Variants of an antibody Fv against a putative cyanobacterial transcriptional regulator

The target, a putative transcriptional regulator from Cyanophyceae, had this sequence: MPVTEPLSTAILVKEIRKRLGLTQVQFAQVLGVSFQSVNRWERSKTKPLPIVLKLLEVMVREMGENGSDLLAKYFVNQY

The starting antibody Fv was: VH: QVQLVQSGAEVKKPGASVKVSCKAFGYNFASSNIHWVRQAPGQGLEWVGWIHGFVDILNYAQKFQGRVTMTRDTSISTAYMELSRLRSDDTAVYYCARPNVDDQSFEIWGQGTMVTVSS VL: DIQMTQSPSSVSASVGDRVTIACRASESIINALNWYQQRPGKAPQLLIYAASNLKSGVPSRFSGSGSGTDFTLTINSLQPEDFATYYCQQAYDLTLTFGGGTKLEIK

Predicted complex (target, then binder):
């Protein structure tokens, strides 16, 4: 999954969560993962599984203009 | 300056519906949530639910499932709460509030909208 | 929904007293608890977030403690302006809940 320097997967996950107005615990509930998974992602200890990254991309696309910077930086536009 | 401004007081009969608006100023409405909290006269605070300012994500307190509908119009930074099949015990001040994302605390509140349900 | 139980429901105290208000969650909320003060006719005002952190501008006579299921708000040396109703609120779930409130009255 594309993550460009200087922005990392940790920053991406945190930005999506903050723009949804959720805590890590709440975000974990929305995603159907453990709190520990979200915490480890945001601390750069692990990466989300590919299926989770696709879900995150869908969420960013549904933000419309409010997520366009994240799409450009993390989810390279596809033909 | 961050501010939430609500619609004016309403008087309704039992069985009717009410729709309260909450207009946001001074922040990015599309990247935040609006919560609704009510307070009956002389009673405590009761959380009703929340809606995201743009994405179709929301949650209602179990007590209000089936009677409450929260909507928003992002183009005018406004959230709405509609409560149907009103009863006398729905008489309350209805507040909107914006949470701090990190701790879900409510530092910013609307001024409140009194809804009175009487025969 | 996580149930929040506040005690006592009311307390009478004098200026200068120390008062402790309790809040218990029906399941662990770690430290996801906020405290509010509400004066009659006003919207609630945030005092403490994440169990123990004072909001900017809140006097140091207010303190919060606890984790898991049991939390307390302590007011040291009560002032006339502290006579109000206090609420706890859990922020753990997607469904938030408030405690029933504690009315602090002048003796």
């Amino acid at each position: 999954m594309p993550v460009t320097e200087p922005l990392s997967t940790a920053i991406l996950v945190k930005e999506i969560r903050k723009r949804l107005g959720l805590t890590q615990v709440q975000f974990a509930q929305v995603l159907g993962v453990s709190f520990q998974s979200v915490n480890r992602w945001e601390r750069s200890k692990t990466k989300p599984l590919p299926i989770v990254l696709k879900l995150l991309e869908v969420m960013v696309r549904e933000m419309g203009e409010n997520g366009s910077d994240l799409l450009a930086k993390y989810f390279v536009n596809q033909y | 300056q961050v501010q939430l401004v609500q619609s004016g007081a309403e008087v309704k009969k039992p069985g009717a519906s009410v729709k309260v608006s909450c207009k946001a100023f001074g922040y990015n409405f599309a990247s935040s949530n609006i919560h609704w909290v009510r307070q009956a006269p002389g009673q405590g605070l009761e959380w009703v639910g929340w809606i995201h300012g743009f994405v179709d994500i929301l949650n209602y307190a179990q007590k209000f499932q089936g009677r409450v509908t929260m909507t928003r119009d992002t183009s005018i930074s406004t959230a709405y709460m509609e409560l149907s099949r009103l009863r006398s015990d729905d008489t309350a001040v209805y507040y909107c509030a914006r949470p701090n994302v990190d701790d879900q605390s409510f530092e910013i509140w609307g001024q409140g909208t009194m809804v009175t349900v009487s025969s | 929904d996580i149930q929040m139980t506040q005690s006592p429901s009311s307390v009478s105290a004098s200026v200068g007293d120390r008062v402790t208000i309790a809040c218990r969650a029906s399941e662990s909320i770690i430290n996801a608890l906020n405290w509010y003060q509400q004066r009659p006719g006003k919207a609630p005002q945030l005092l403490i977030y994440a169990a123990s952190n004072l909001k900017s501008g809140v006097p140091s006579r207010f303190s919060g403690s606890g984790s898991g299921t049991d939390f307390t708000l302590t007011i040291n040396s009560l002032q006339p302006e502290d006579f109000a109703t206090y609420y706890c609120q859990q922020a753990y779930d997607l469904t938030l809940t408030f405690g029933g409130g504690t009315k602090l009255e002048i003796k």

The site centred on a short target loop, G21 to T23, with helical residues on either side and a further helical patch around E62 and M63. Residues are numbered sequentially along each chain, and those without a heavy-chain or light-chain label belong to the target. All structures and all changes in binding were predicted by computation, and none was checked by experiment.

At the start, heavy-chain N33, H52 and Q104 hydrogen-bonded to the target backbone from R19 to G21, and heavy-chain W50 lay against L22. Heavy-chain F54 and V55 covered M63, while light-chain CDR3 met V25, Q26 and V30. Each step was compared with the reference, the best design up to that point.

The first step, light-chain A91L, weakened predicted binding. The alanine had only grazed Q26, and the leucine variant could not be placed reliably on the target. There may have been too little room for a larger side chain.

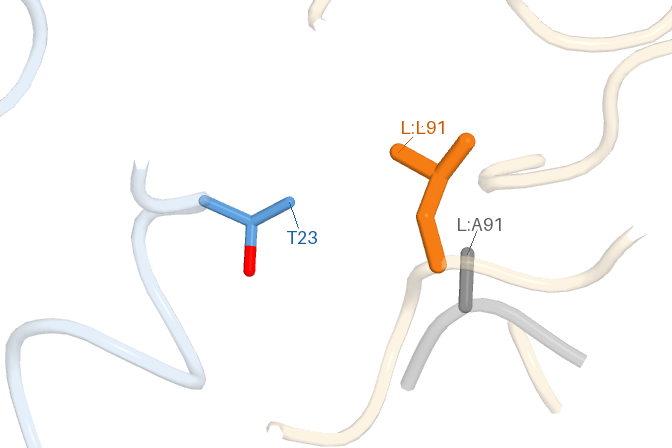
Light-chain A91L near T23, with the old side chain in gray, the new one in orange and the target in blue. Dashes in these pictures mark polar contacts in a single prediction; a bond that most other predictions lack is treated as absent in the text.

Heavy-chain V55L, in CDR2, gave a predicted loss. Valine had rested against M63, whereas leucine yielded no dependable model of the complex. Leucine branches farther from the backbone, a shape that may have fitted this patch poorly.

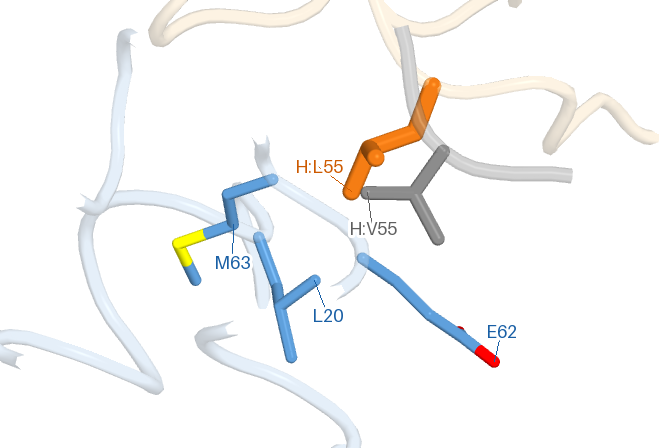
Heavy-chain V55L with L20, E62 and M63.

With heavy-chain H52V + light-chain L94I, predicted binding was weaker. The histidine had bonded to the R19 backbone and touched L20, and the leucine had lain across Q26 and V30. A valine side chain cannot make that hydrogen bond, but with two mutations and an uncertain structure, the loss could not be assigned to either.

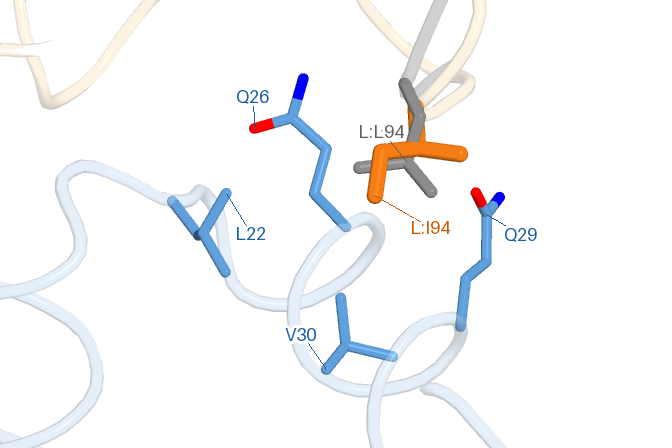
Light-chain L94I with L22, Q26, Q29 and V30.

Heavy-chain S31W, in CDR1, led to a predicted loss. Serine had sat against R19, and no trustworthy arrangement emerged with tryptophan, whose large ring was perhaps hard to accommodate. The starting design remained the reference.

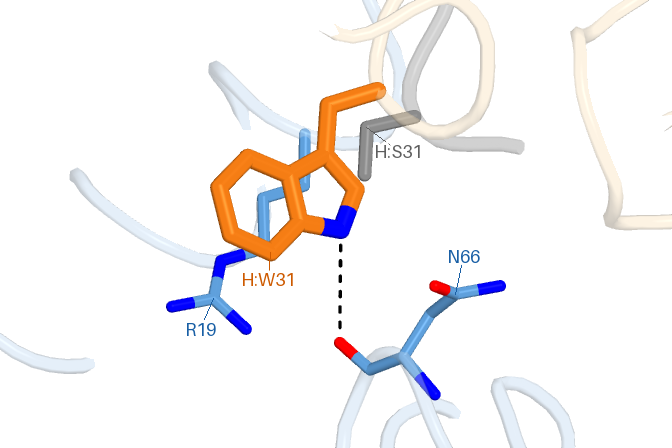
Heavy-chain S31W with R19 and N66.

Heavy-chain I57L produced a predicted gain and became the reference. Isoleucine had brushed L20, and leucine brushed both L20 and L22. Elsewhere, heavy-chain V55 gained contact with E62, and light-chain L94 with Q29. The benefit may therefore have come from a resettling of the interface, since the leucine itself made little contact.

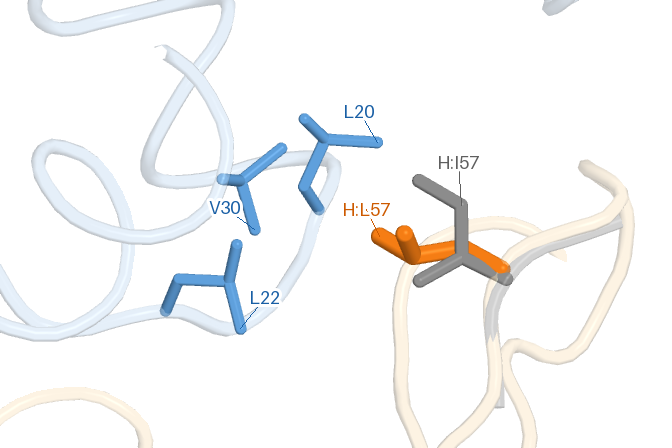
Heavy-chain I57L with L20, L22 and V30.

Predicted binding was stronger after heavy-chain F54N, which was carried forward. Phenylalanine had covered M63 and G64. Asparagine stayed against M63 and added a hydrogen bond to its backbone. The backbone of heavy-chain D56 also bonded to E62, although the two negative charges now lay close together. A compact polar residue apparently served the available backbone groups better than a ring did.

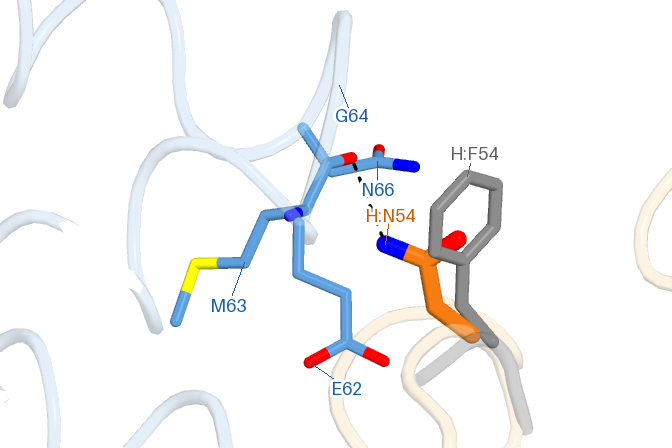
Heavy-chain F54N with E62, M63, G64 and N66.

Heavy-chain S31K + N54I caused a large predicted loss. Lysine still touched R19 but set a positive charge beside it. Isoleucine kept contact with M63 without the hydrogen bond, and the bond between heavy-chain D56 and E62 also disappeared. Repulsion and lost hydrogen bonds were both plausible causes, and this step did not separate them.

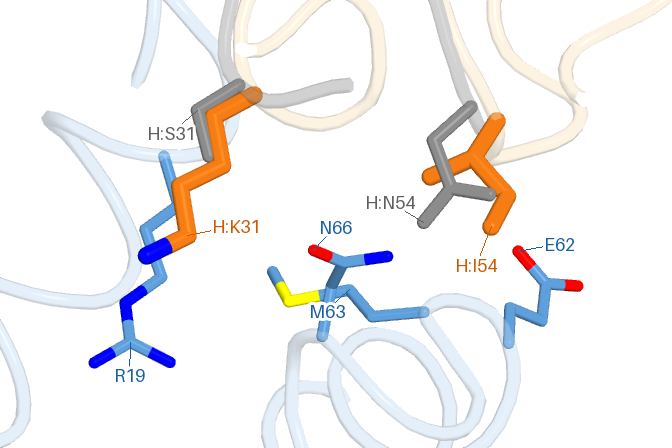
Heavy-chain S31K + N54I with R19, E62, M63 and N66.

Heavy-chain V55L + D102T made predicted binding much weaker. In the reference, the valine touched E62 and M63, and the CDR3 aspartate formed a salt bridge with K18. The variant gave no reliable structure. This leucine had already been unfavorable alone, so the cost of removing the charge remained unknown.

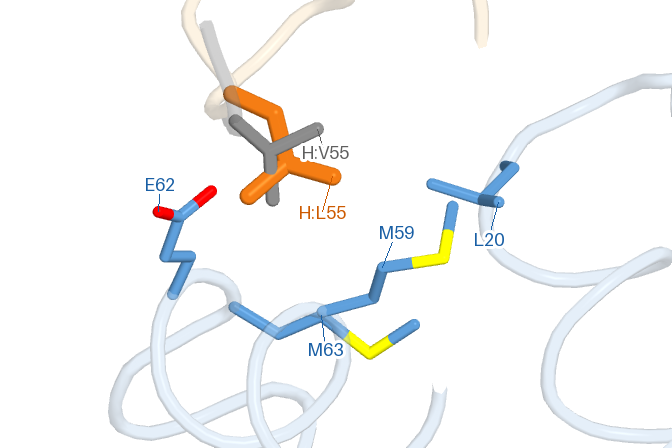
Heavy-chain V55L with L20, M59, E62 and M63.

A large predicted loss followed light-chain L94F. Leucine had fitted against Q26, Q29 and V30, with its backbone bonded to Q29. The new contacts could not be established, but a rigid aromatic ring was probably too bulky for this face of the helix.

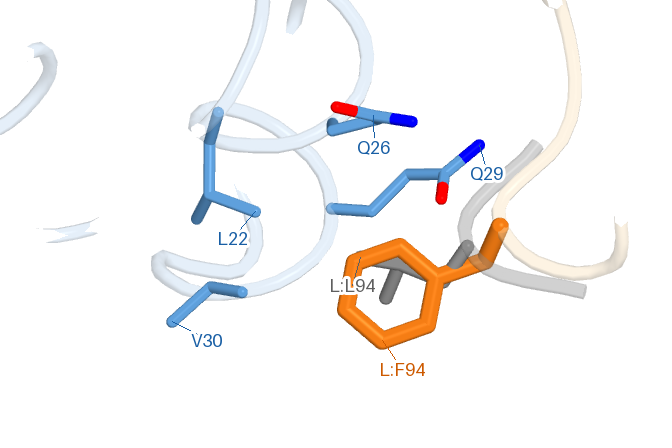
Light-chain L94F with L22, Q26, Q29 and V30.

Heavy-chain N54M + Q104H sharply weakened predicted binding. The asparagine had bonded to the M63 backbone, and the glutamine to the G21 backbone while touching T23 and Q26. Methionine lacks the amide, and histidine holds its polar atoms differently, so both bonds may have suffered. The model was too uncertain to show this.

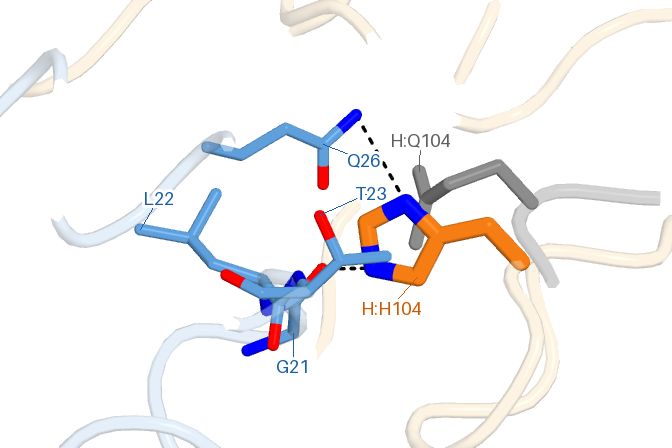
Heavy-chain Q104H with G21, L22, T23 and Q26.

Heavy-chain S31N + V55I strengthened predicted binding, and both mutations entered the reference. Asparagine preserved the contact with R19 and added a hydrogen bond to N66. Isoleucine retained E62 and M63 and also reached L20. Unlike leucine, it adds a carbon while keeping valine's branch next to the backbone, which may explain its fit. Neither mutation was tested alone.

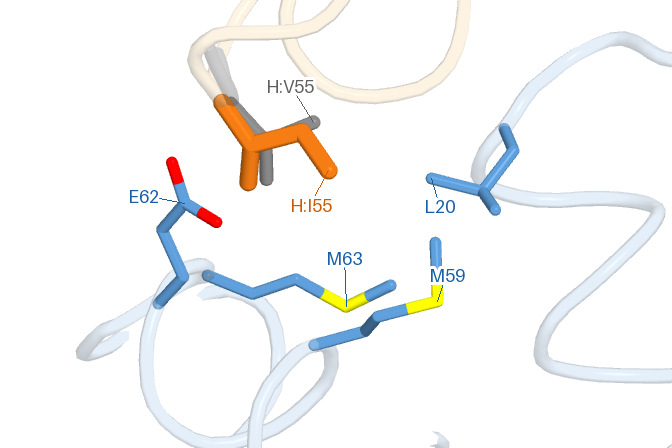
Heavy-chain V55I with L20, M59, E62 and M63.

Heavy-chain Q104N brought a large predicted loss. The side chain, one carbon shorter, lost the bond to G21 and only skimmed G21, T23 and Q26. Heavy-chain D56 also lost its bond to E62, and heavy-chain L57 the close contact it had by then made with L20. The amide seemed to need the full reach of glutamine.

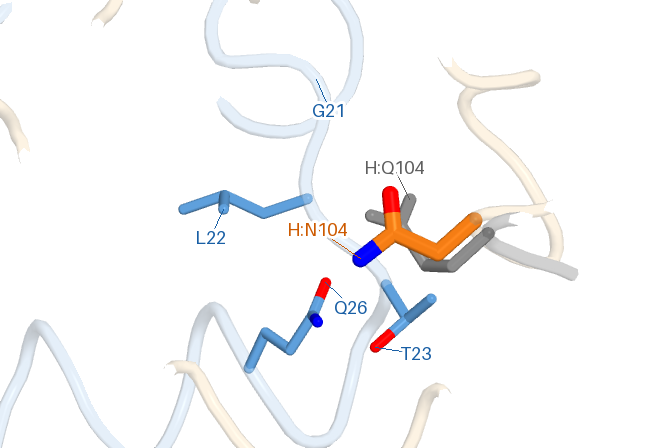
Heavy-chain Q104N with G21, L22, T23 and Q26.

Light-chain D93G gave a predicted gain and was kept. Glycine preserved the backbone hydrogen bond to Q26 but gave up the aspartate's bond to Q29, and heavy-chain A30 lost contact with N66. These contacts did not explain the gain. Greater backbone freedom or removal of a charge might have helped.

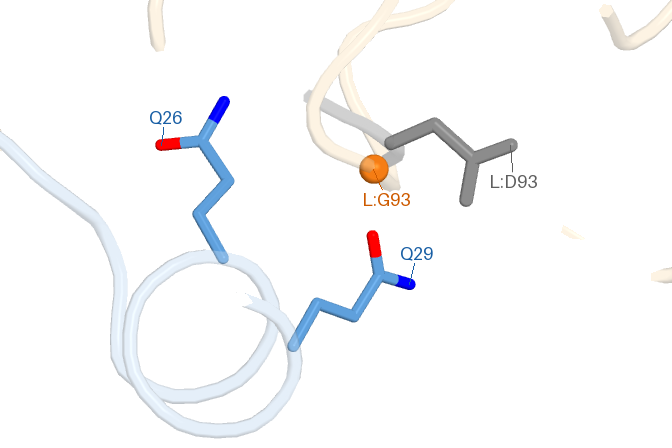
Light-chain D93G with Q26 and Q29.

Heavy-chain D56P + V101G left predicted binding essentially unchanged, and the reference stood. Proline rested against E62, removing both the backbone hydrogen bond and the pairing of like charges. Valine had pressed on G21, whereas glycine only grazed the target loop, and heavy-chain Q104 lost contact with T23. Relief of repulsion may have offset these losses.

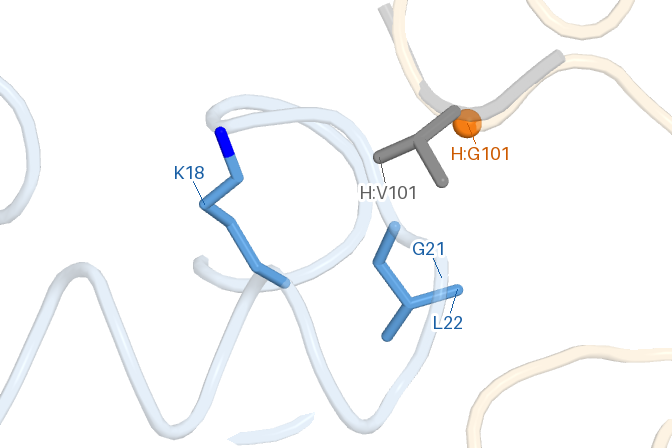
Heavy-chain V101G with K18, G21 and L22.

With light-chain L94T, predicted binding was far weaker. Threonine kept the contact with Q26 and the backbone bond to Q29, but no longer lay against Q29 and V30. The smaller, more polar side chain probably covered too little of the helix.

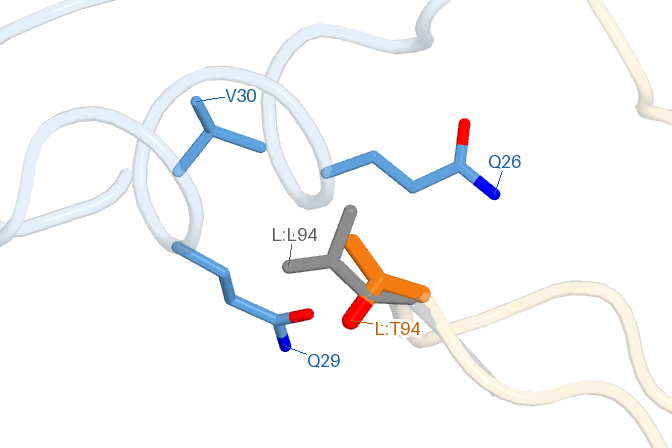
Light-chain L94T with Q26, Q29 and V30.

The best design combined heavy-chain S31N + F54N + V55I + I57L with light-chain D93G. Its predicted binding was far stronger than that of the start, and its interface was modelled with confidence. Its sequence was: VH: QVQLVQSGAEVKKPGASVKVSCKAFGYNFANSNIHWVRQAPGQGLEWVGWIHGNIDLLNYAQKFQGRVTMTRDTSISTAYMELSRLRSDDTAVYYCARPNVDDQSFEIWGQGTMVTVSS VL: DIQMTQSPSSVSASVGDRVTIACRASESIINALNWYQQRPGKAPQLLIYAASNLKSGVPSRFSGSGSGTDFTLTINSLQPEDFATYYCQQAYGLTLTFGGGTKLEIK

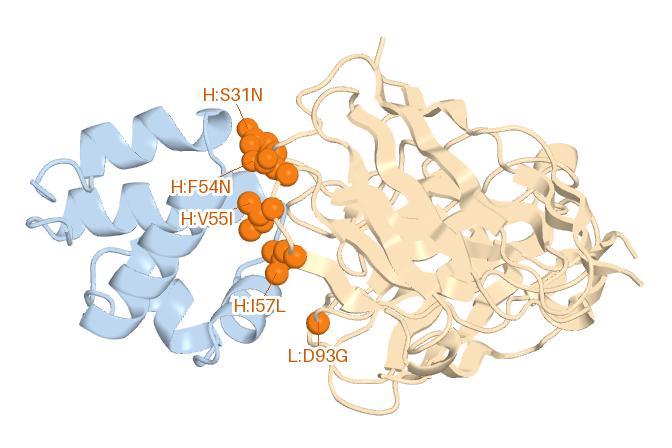
The final complex, with the target in pale blue, the binder in pale orange and the side chains that differ from the start as orange spheres.

Overall, the predictions favored a binder that met the target's backbone with polar side chains of suitable length: heavy-chain Q104 at G21 and heavy-chain N54 at M63. Heavy-chain N33, W50 and H52 held the stretch from R19 to L22, although none was varied alone. Around these, the preferred aliphatic residues were isoleucine at heavy-chain 55, leucine at heavy-chain 57 and leucine at light-chain 94. Glycine suited light-chain 93, which bonded through its backbone. Asparagine was accommodated at heavy-chain 31 beside R19, though its bond to N66 was absent from the final model.

The predictions argued against added bulk at light-chain 91, tryptophan at heavy-chain 31, leucine at heavy-chain 55, a shorter amide at heavy-chain 104, and an aromatic or small polar residue at light-chain 94. Less directly, they also disfavored a positive charge beside R19 and nonpolar replacements for heavy-chain N54.